Mutating an antibody against a DUF4177 domain-containing protein

The target was a DUF4177 domain-containing protein from Cystobacterineae: MAPRRFEYRLVQSQEGRVTFVNGHWAGRVPIEEASRSTKPFESCLSVVDWLQTEGQQGWELVSATVEAAGGQNLTRLYLKRELG

The starting antibody Fv, numbered sequentially along each chain, was: VH: QVQLVESGGGVVRPGRSLRLSCAASGFDFGIDSQNWVRQAPGKGLEWVAYIYAKGNTKYYRDSVKGRFTISRDDSKNTLYLQMNSLRTEDTAVYYCARGGFLATASRLYTIGMYVWGLGTTVTVSS VL: DIVMTQSPLSLSVTPGEPASISCRSSQSLLLSNELDYLDWYLQKPGHSPQLLIYLGDFLASGVPDRFSGSGSGTEYTLKISRVEAEDVGVYYCMQRFQTQKTFGQGTKLEIK

Predicted starting complex, target first:
Amino acid sequence: MAPRRFEYRLVQSQEGRVTFVNGHWAGRVPIEEASRSTKPFESCLSVVDWLQTEGQQGWELVSATVEAAGGQNLTRLYLKRELG
Amino acid sequence: QVQLVESGGGVVRPGRSLRLSCAASGFDFGIDSQNWVRQAPGKGLEWVAYIYAKGNTKYYRDSVKGRFTISRDDSKNTLYLQMNSLRTEDTAVYYCARGGFLATASRLYTIGMYVWGLGTTVTVSS
Amino acid sequence: DIVMTQSPLSLSVTPGEPASISCRSSQSLLLSNELDYLDWYLQKPGHSPQLLIYLGDFLASGVPDRFSGSGSGTEYTLKISRVEAEDVGVYYCMQRFQTQKTFGQGTKLEIK
Repeated sequence: MAPRRFEYRLVQSQEGRVTFVNGHWAGRVPIEEASRSTKPFESCLSVVDWLQTEGQQGWELVSATVEAAGGQNLTRLYLKRELG
Repeated sequence: QVQLVESGGGVVRPGRSLRLSCAASGFDFGIDSQNWVRQAPGKGLEWVAYIYAKGNTKYYRDSVKGRFTISRDDSKNTLYLQMNSLRTEDTAVYYCARGGFLATASRLYTIGMYVWGLGTTVTVSS
Repeated sequence: DIVMTQSPLSLSVTPGEPASISCRSSQSLLLSNELDYLDWYLQKPGHSPQLLIYLGDFLASGVPDRFSGSGSGTEYTLKISRVEAEDVGVYYCMQRFQTQKTFGQGTKLEIK
């Protein structure tokens, strides 16, 4: 019997919103446009909405961590999905 | 550490076409944009085109609009520049380059072109 | 397009001494988010360009801290506190305030 196999995704959130998935910008507007805004994360989904959307595609949250980076907190989400 | 390697340069006559490729290898996280920048012999740097790392929004310098097309193939981690109707003033070394980002809890910064390829030479002459 | 003008176009410096390069833009590069969309690049002889400074005064990863950027709006300065032999090359400022990115004409730095 072959071992169960999984794919993984590292997700970053800021101000309760998903900003990066595997290092790729997750906002609905281009990152350069977002970076120029006073509300740069406004086009990003909330963490809850994002998790519900990705859960429909088989993604399961494994762990969440908070990291201090340059005196600021970043939240990381680690997800997996079984390869079929 | 990411590396960018351009290919597809050569010598062609005016009016002909060339397709440049930029293959990326190694780990690269935080990609904002992918760019082509050129440098004519003995001259300064000139931005040519850029595409966002996500989506299909593309921008071109005015002198190449309608002649050049930037594109990417994410499955091959490769950036392309299709150059049609080449002119002698397109003669240059062409570099690919990647823009990056840095995010803090409340701010998002774009870094500029923090990694560059080695360049590929395009010569357009009769 | 935004025109970027560098001064001087050529600079000869004794090793160990400071150097200063200025860059002027035809319109402000300062956005309402309080960031200046101006980068500095160095192209050493025979090499590809490398990023030194981004957004006016942020030091790029791996760049020695003898390099610094300053200025805002339409006037920007790159400073090298103590020039070393490895600093030889052509320095370019570039604006990315607009989608049409433009470079300055370059400043060649040489050792006396």

All structures and binding outcomes described here were computed, and none was measured.

The first mutant combined heavy Y50R/R107L with light Y37E, and it was predicted to underperform the running best, which was the starting design. Light Y37 in CDR-L1 had rested against target R36, heavy R107 had grazed target Q14 and F41, and heavy Y50 had made no lasting contact. The mutant could not be placed reliably on the target. A glutamate near an arginine looks attractive, but it also removes an aromatic surface. Any of the three mutations could have been responsible.

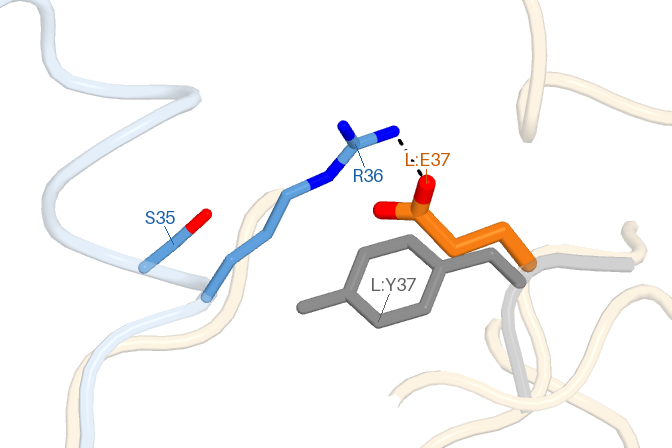
Light Y37E near target S35 and R36, with the old side chain in gray, the new one in orange and target residues in blue. Dashes in these pictures mark polar contacts in a single prediction; the description keeps to bonds found in a majority of the models.

The heavy L108T mutant performed worse than the running best in the predictions. This CDR-H3 leucine had nestled among target F20, W25, I31, A34 and S35, and with threonine the binding geometry became uncertain. A shorter, more polar side chain probably could not fill that largely hydrophobic patch.

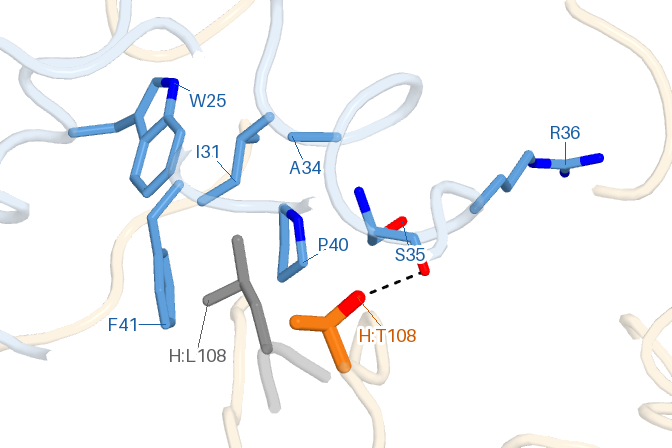
Heavy L108T among target W25, I31, A34, S35, P40 and F41.

Against the running best, light N33Q lost on predicted affinity. The CDR-L1 asparagine had hydrogen-bonded to the backbone of target S35 and leaned on target R36. Glutamine keeps the amide but carries it one carbon farther out, so it may have been too long for the space, although the mutant gave no dependable structure to check.

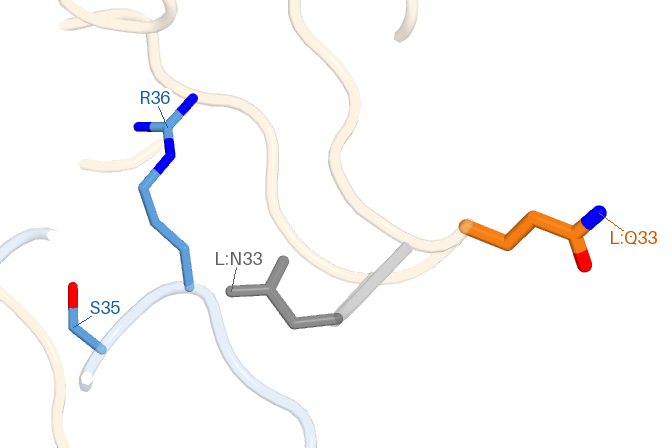
Light N33Q laid onto the earlier design's pose, beside target S35 and R36.

With heavy I31S/A105F in place, the binder was predicted to outperform the running best, and both mutations were carried forward. Heavy position 31 held no stable contact before or after. In CDR-H3, heavy A105 had reached only target Q72, whereas phenylalanine spread across target A69, Q72, N73 and L74. A broad ring covering this strand surface is the likelier source of the gain, though neither mutation was tried alone.

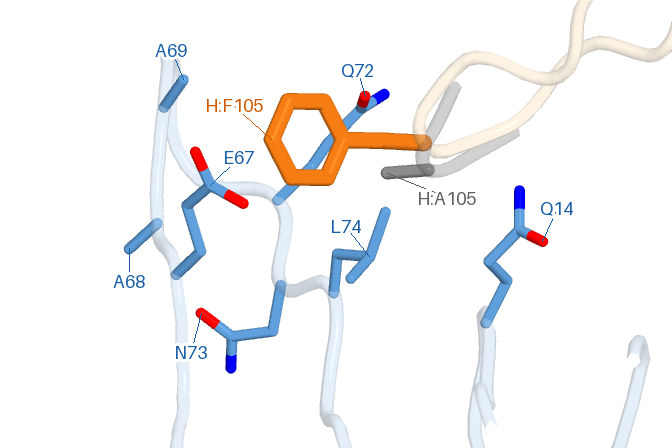
Heavy A105F with target A69, Q72, N73, L74 and their neighbors.

The light T99Y mutant performed on par with the running best in the model and was not kept. The CDR-L3 threonine had not engaged the target consistently, while tyrosine lay against target E32 and R36. Elsewhere, heavy D28 came to touch target H24. Added contacts thus did not guarantee better predicted binding.

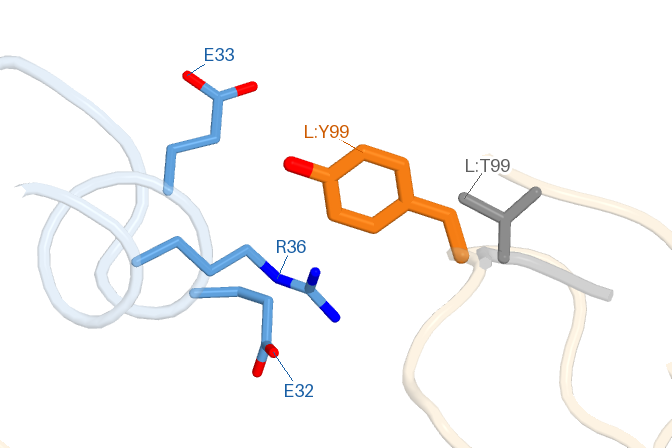
Light T99Y beside target E32, E33 and R36.

The mutant pairing heavy F101Y with light F97Y won on predicted affinity and became the running best. Heavy Y101 in CDR-H3 kept the ring against target F20 and I31 and added a hydrogen bond to the backbone of target G23. Light position 97 in CDR-L3 bonded to target R36 through its own backbone with either side chain. The heavy-chain hydroxyl plausibly helped by adding a polar contact without sacrificing packing, but the two mutations were not separated.

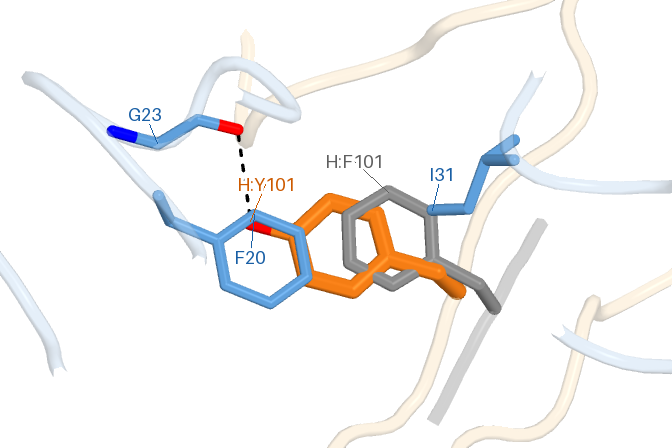
Heavy F101Y with target F20, G23 and I31.

Carrying heavy Y52F/S106T, the binder was expected to underperform the running best. Heavy position 52 in CDR-H2 still lay against target P30 and E32, and heavy position 106 in CDR-H3 still only brushed target E15, P40, F41 and Q72. Light N33 even picked up contact with target R36. These contacts did not explain the decline.

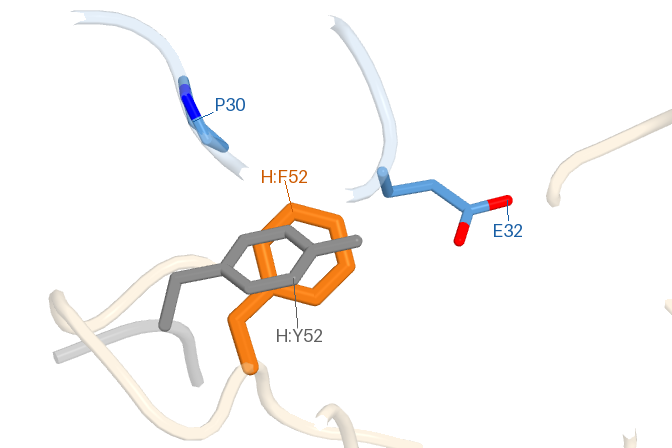
Heavy Y52F beside target P30 and E32.

Against the target, heavy D32E/Y52K was computed to perform far worse than the running best. Heavy D32 in CDR-H1 had touched target I31, and heavy Y52 had covered target P30 and E32. No trustworthy arrangement emerged for the mutant. Lysine might seem a natural partner for target E32, but it lacks the flat face that suits a proline. Losing that ring, lengthening the acid at heavy position 32, or both may have disrupted the fit.

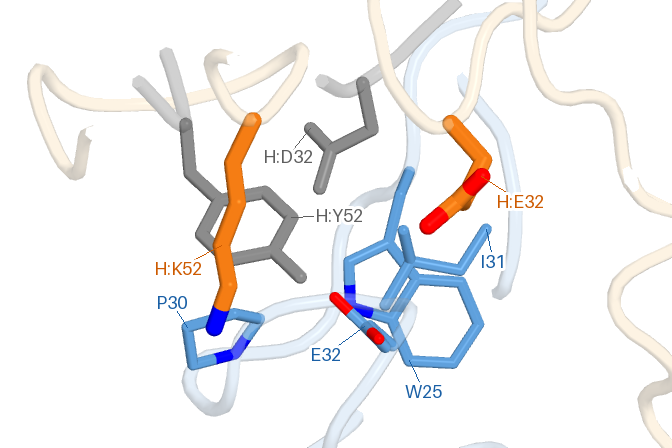
Heavy D32E/Y52K near target W25, P30, I31 and E32.

Heavy S106N with light N33S tied the running best on modelled affinity and was set aside. Heavy N106 skimmed the same target residues as the serine had. Light S33 gave up the hydrogen bond to the backbone of target S35, and heavy F105 slipped off target A69. The bond therefore seemed dispensable in this setting, which suggests that glutamine's earlier trouble at light position 33 came from its extra length.

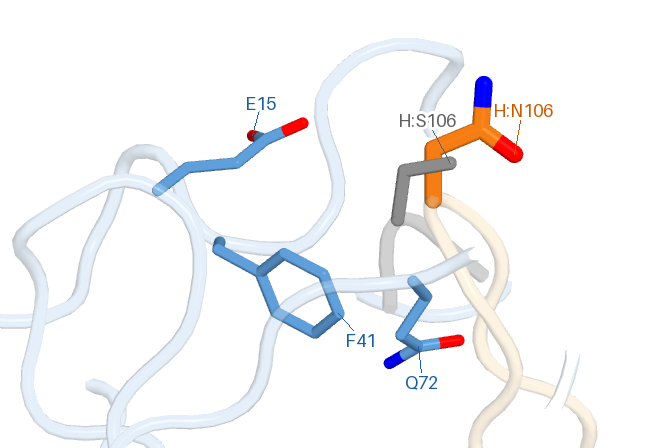
Heavy S106N near target E15, F41 and Q72.

With heavy S106T and light Y37F in place, the binder fell far below the running best in the predictions. Heavy S106 had been only marginally in contact, light Y37 had sat against target R36, and the mutant's position on the target was unresolved. Both mutants containing heavy S106T had now lost, as had both that replaced light Y37. Each carried other mutations, however, so the blame could not be assigned.

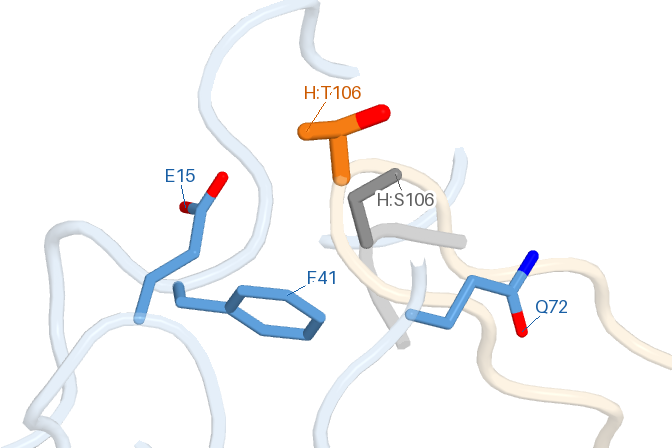
Heavy S106T near target E15, F41 and Q72.

The heavy A103T mutant was predicted to perform better than the running best and took its place. Threonine preserved this CDR-H3 position's contact with target F20 and added a hydrogen bond to target Q14. Having both a methyl and a hydroxyl probably suited a spot between an aromatic ring and an amide. The interface also shifted farther away: heavy Y52 touched and hydrogen-bonded to target E33, and light N33 met target R36, while target E32 lost its contacts with heavy T110 and its salt bridge with light R96. The gain belonged to this mutation, but not necessarily to its new bond alone.

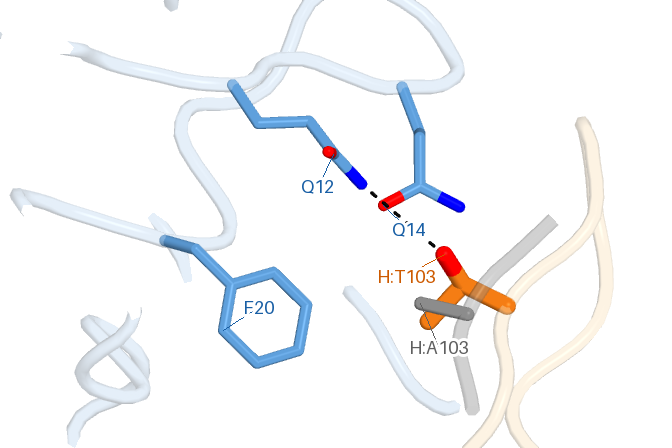
Heavy A103T with target Q12, Q14 and F20.

Against the running best, heavy Y52F/T57K/T103A lost heavily on computed affinity. Heavy F52 stayed on target P30 and E32 but, lacking the hydroxyl, no longer held target E33. Heavy K57, at a previously unengaged CDR-H2 position, formed a salt bridge with that glutamate instead. Returning heavy position 103 to alanine removed the bond to target Q14 and undid the preceding improvement. The new charge pair apparently could not make up for these losses.

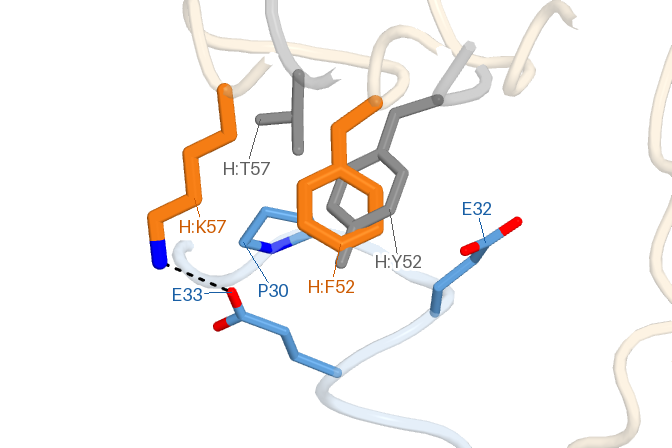
Heavy Y52F/T57K beside target P30, E32 and E33.

With heavy G30S/S31N and light L35N, the binder was modelled as outperforming the running best, and all three mutations were retained. Heavy S31 in CDR-H1 had only grazed target G23 and H24, whereas asparagine hydrogen-bonded to the backbone of target G23 and W25. Heavy Y101 meanwhile lost its own bond to target G23. Heavy position 30 remained at the fringe of target H24, and light position 35 still had no regular partner. An amide reaching exposed backbone is the most plausible explanation, though this mutant did not isolate it.

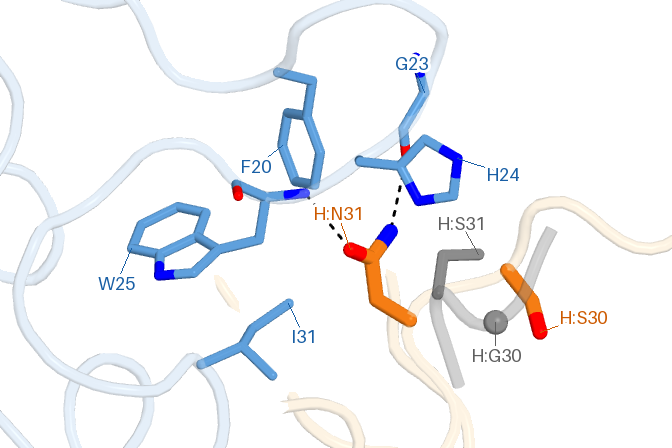
Heavy G30S/S31N near target G23, H24 and W25.

The heavy N31D mutant performed worse than the running best in the model. Aspartate kept the bond to the backbone of target W25, pressed against target H24 and W25, and hydrogen-bonded to that histidine. The bond to target G23 passed back to heavy Y101. Heavy T110 and light R96 gained contacts with target E32 and R36 respectively, while heavy S33 left target E32 and heavy Y52 left target E33. Unlike asparagine, a charged aspartate cannot donate a side-chain hydrogen bond to a backbone carbonyl, which may have mattered here.

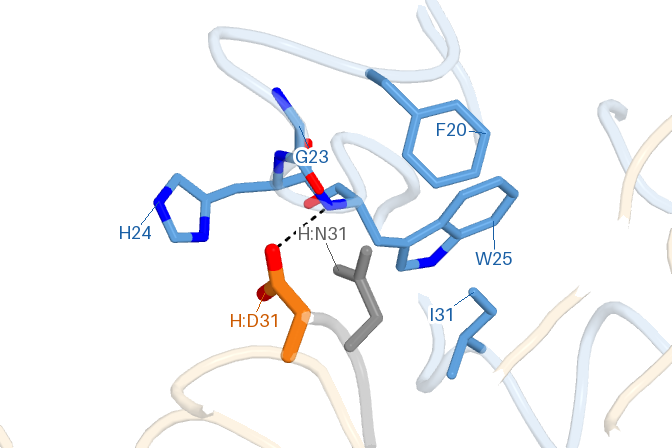
Heavy N31D near target G23, H24 and W25.

Heavy S33F lost to the running best on predicted affinity. The small CDR-H1 serine had sat against target E32, while phenylalanine met target I31 instead. Heavy F29 gained contact with target N22 and G23, but heavy N31 lost its bonds to the target backbone and heavy Y52 lost its bond to target E33. The bulky ring probably pushed neighboring residues out of position.

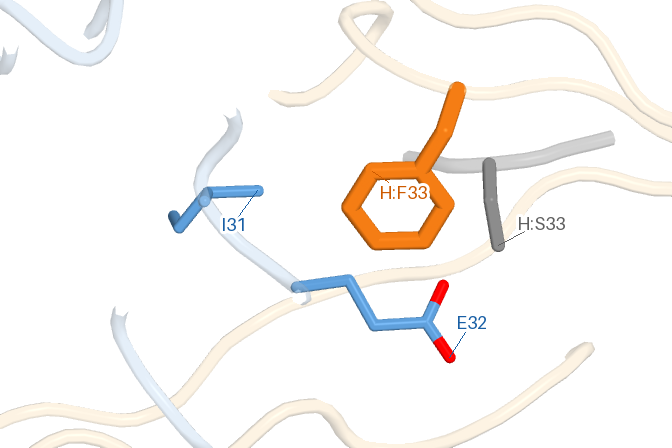
Heavy S33F beside target I31 and E32.

With heavy N31S/F105S in place, the binder was predicted to underperform the running best by a wide margin. Heavy S31 lost the bonds to the backbone of target G23 and W25. Heavy F105 had covered target E67, A68, A69, Q72, N73 and L74 while its backbone bonded to target Q14, and serine offered only a hydrogen bond to target Q72. Heavy S33 and Y52 also let go of target E32 and E33 respectively, although light R96 gained a backbone bond to target R36. The loss was consistent with both larger side chains mattering, without revealing their shares.

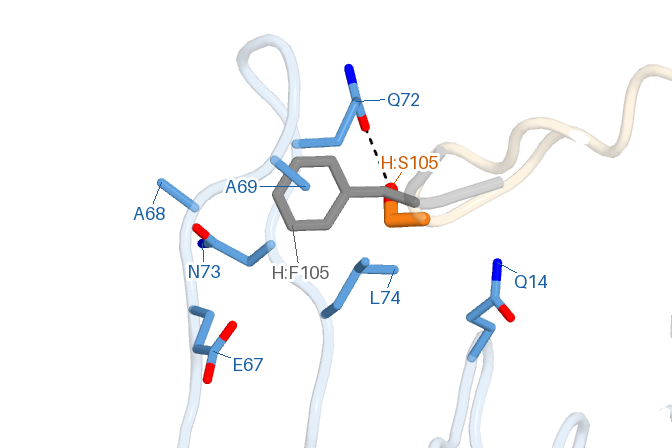
Heavy F105S with target Q14, E67, A68, A69, Q72, N73 and L74.

The best design overall carried heavy G30S/I31N/F101Y/A103T/A105F and light L35N/F97Y. It was predicted to bind far better than the starting design, with a confidently modelled interface. Its sequence was: VH: QVQLVESGGGVVRPGRSLRLSCAASGFDFSNDSQNWVRQAPGKGLEWVAYIYAKGNTKYYRDSVKGRFTISRDDSKNTLYLQMNSLRTEDTAVYYCARGGYLTTFSRLYTIGMYVWGLGTTVTVSS VL: DIVMTQSPLSLSVTPGEPASISCRSSQSLLLSNENDYLDWYLQKPGHSPQLLIYLGDFLASGVPDRFSGSGSGTEYTLKISRVEAEDVGVYYCMQRYQTQKTFGQGTKLEIK

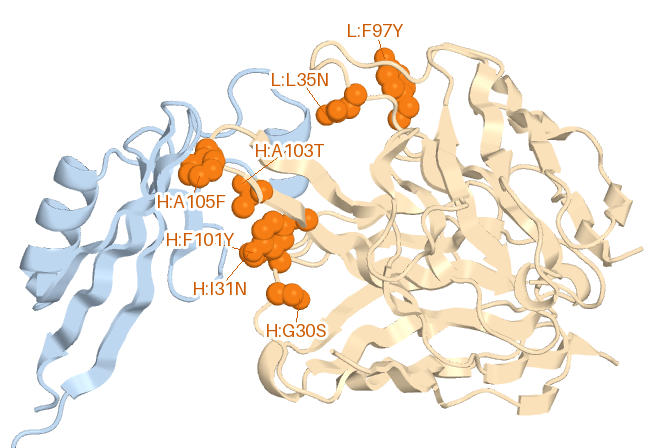
The final complex, with the target in pale blue, the binder in pale orange and side chains that differ from the start as orange spheres.

For this target, the predictions favored an interface centered on CDR-H3. They favored a broad aromatic ring at heavy 105 over the target strands around A69 and L74, and a hydrophobic leucine at heavy 108 against target W25 and I31. Tyrosine at heavy 101 and threonine at heavy 103 covered target F20, with the threonine also bonding to target Q14. Around this core, the preferred residues were asparagine at heavy 31 for the target backbone, a small side chain at heavy 33, and tyrosine at heavy 52 for target P30, E32 and E33. Heavy K54 bonded to the backbone of target W25, while light L31, N33 and Y97 held the stretch at target S35 and R36.

The predictions disfavored a smaller polar residue at heavy 108, an acid at heavy 31, bulk at heavy 33 and a longer amide at light 33. Less directly, because the evidence came from combined mutations, they argued against shrinking heavy F105, placing threonine at heavy 106, or replacing heavy Y52 or light Y37. In general, they favored mutations that kept existing packing while extending it or adding a hydrogen bond, and extra contacts or opposite charges alone were not enough.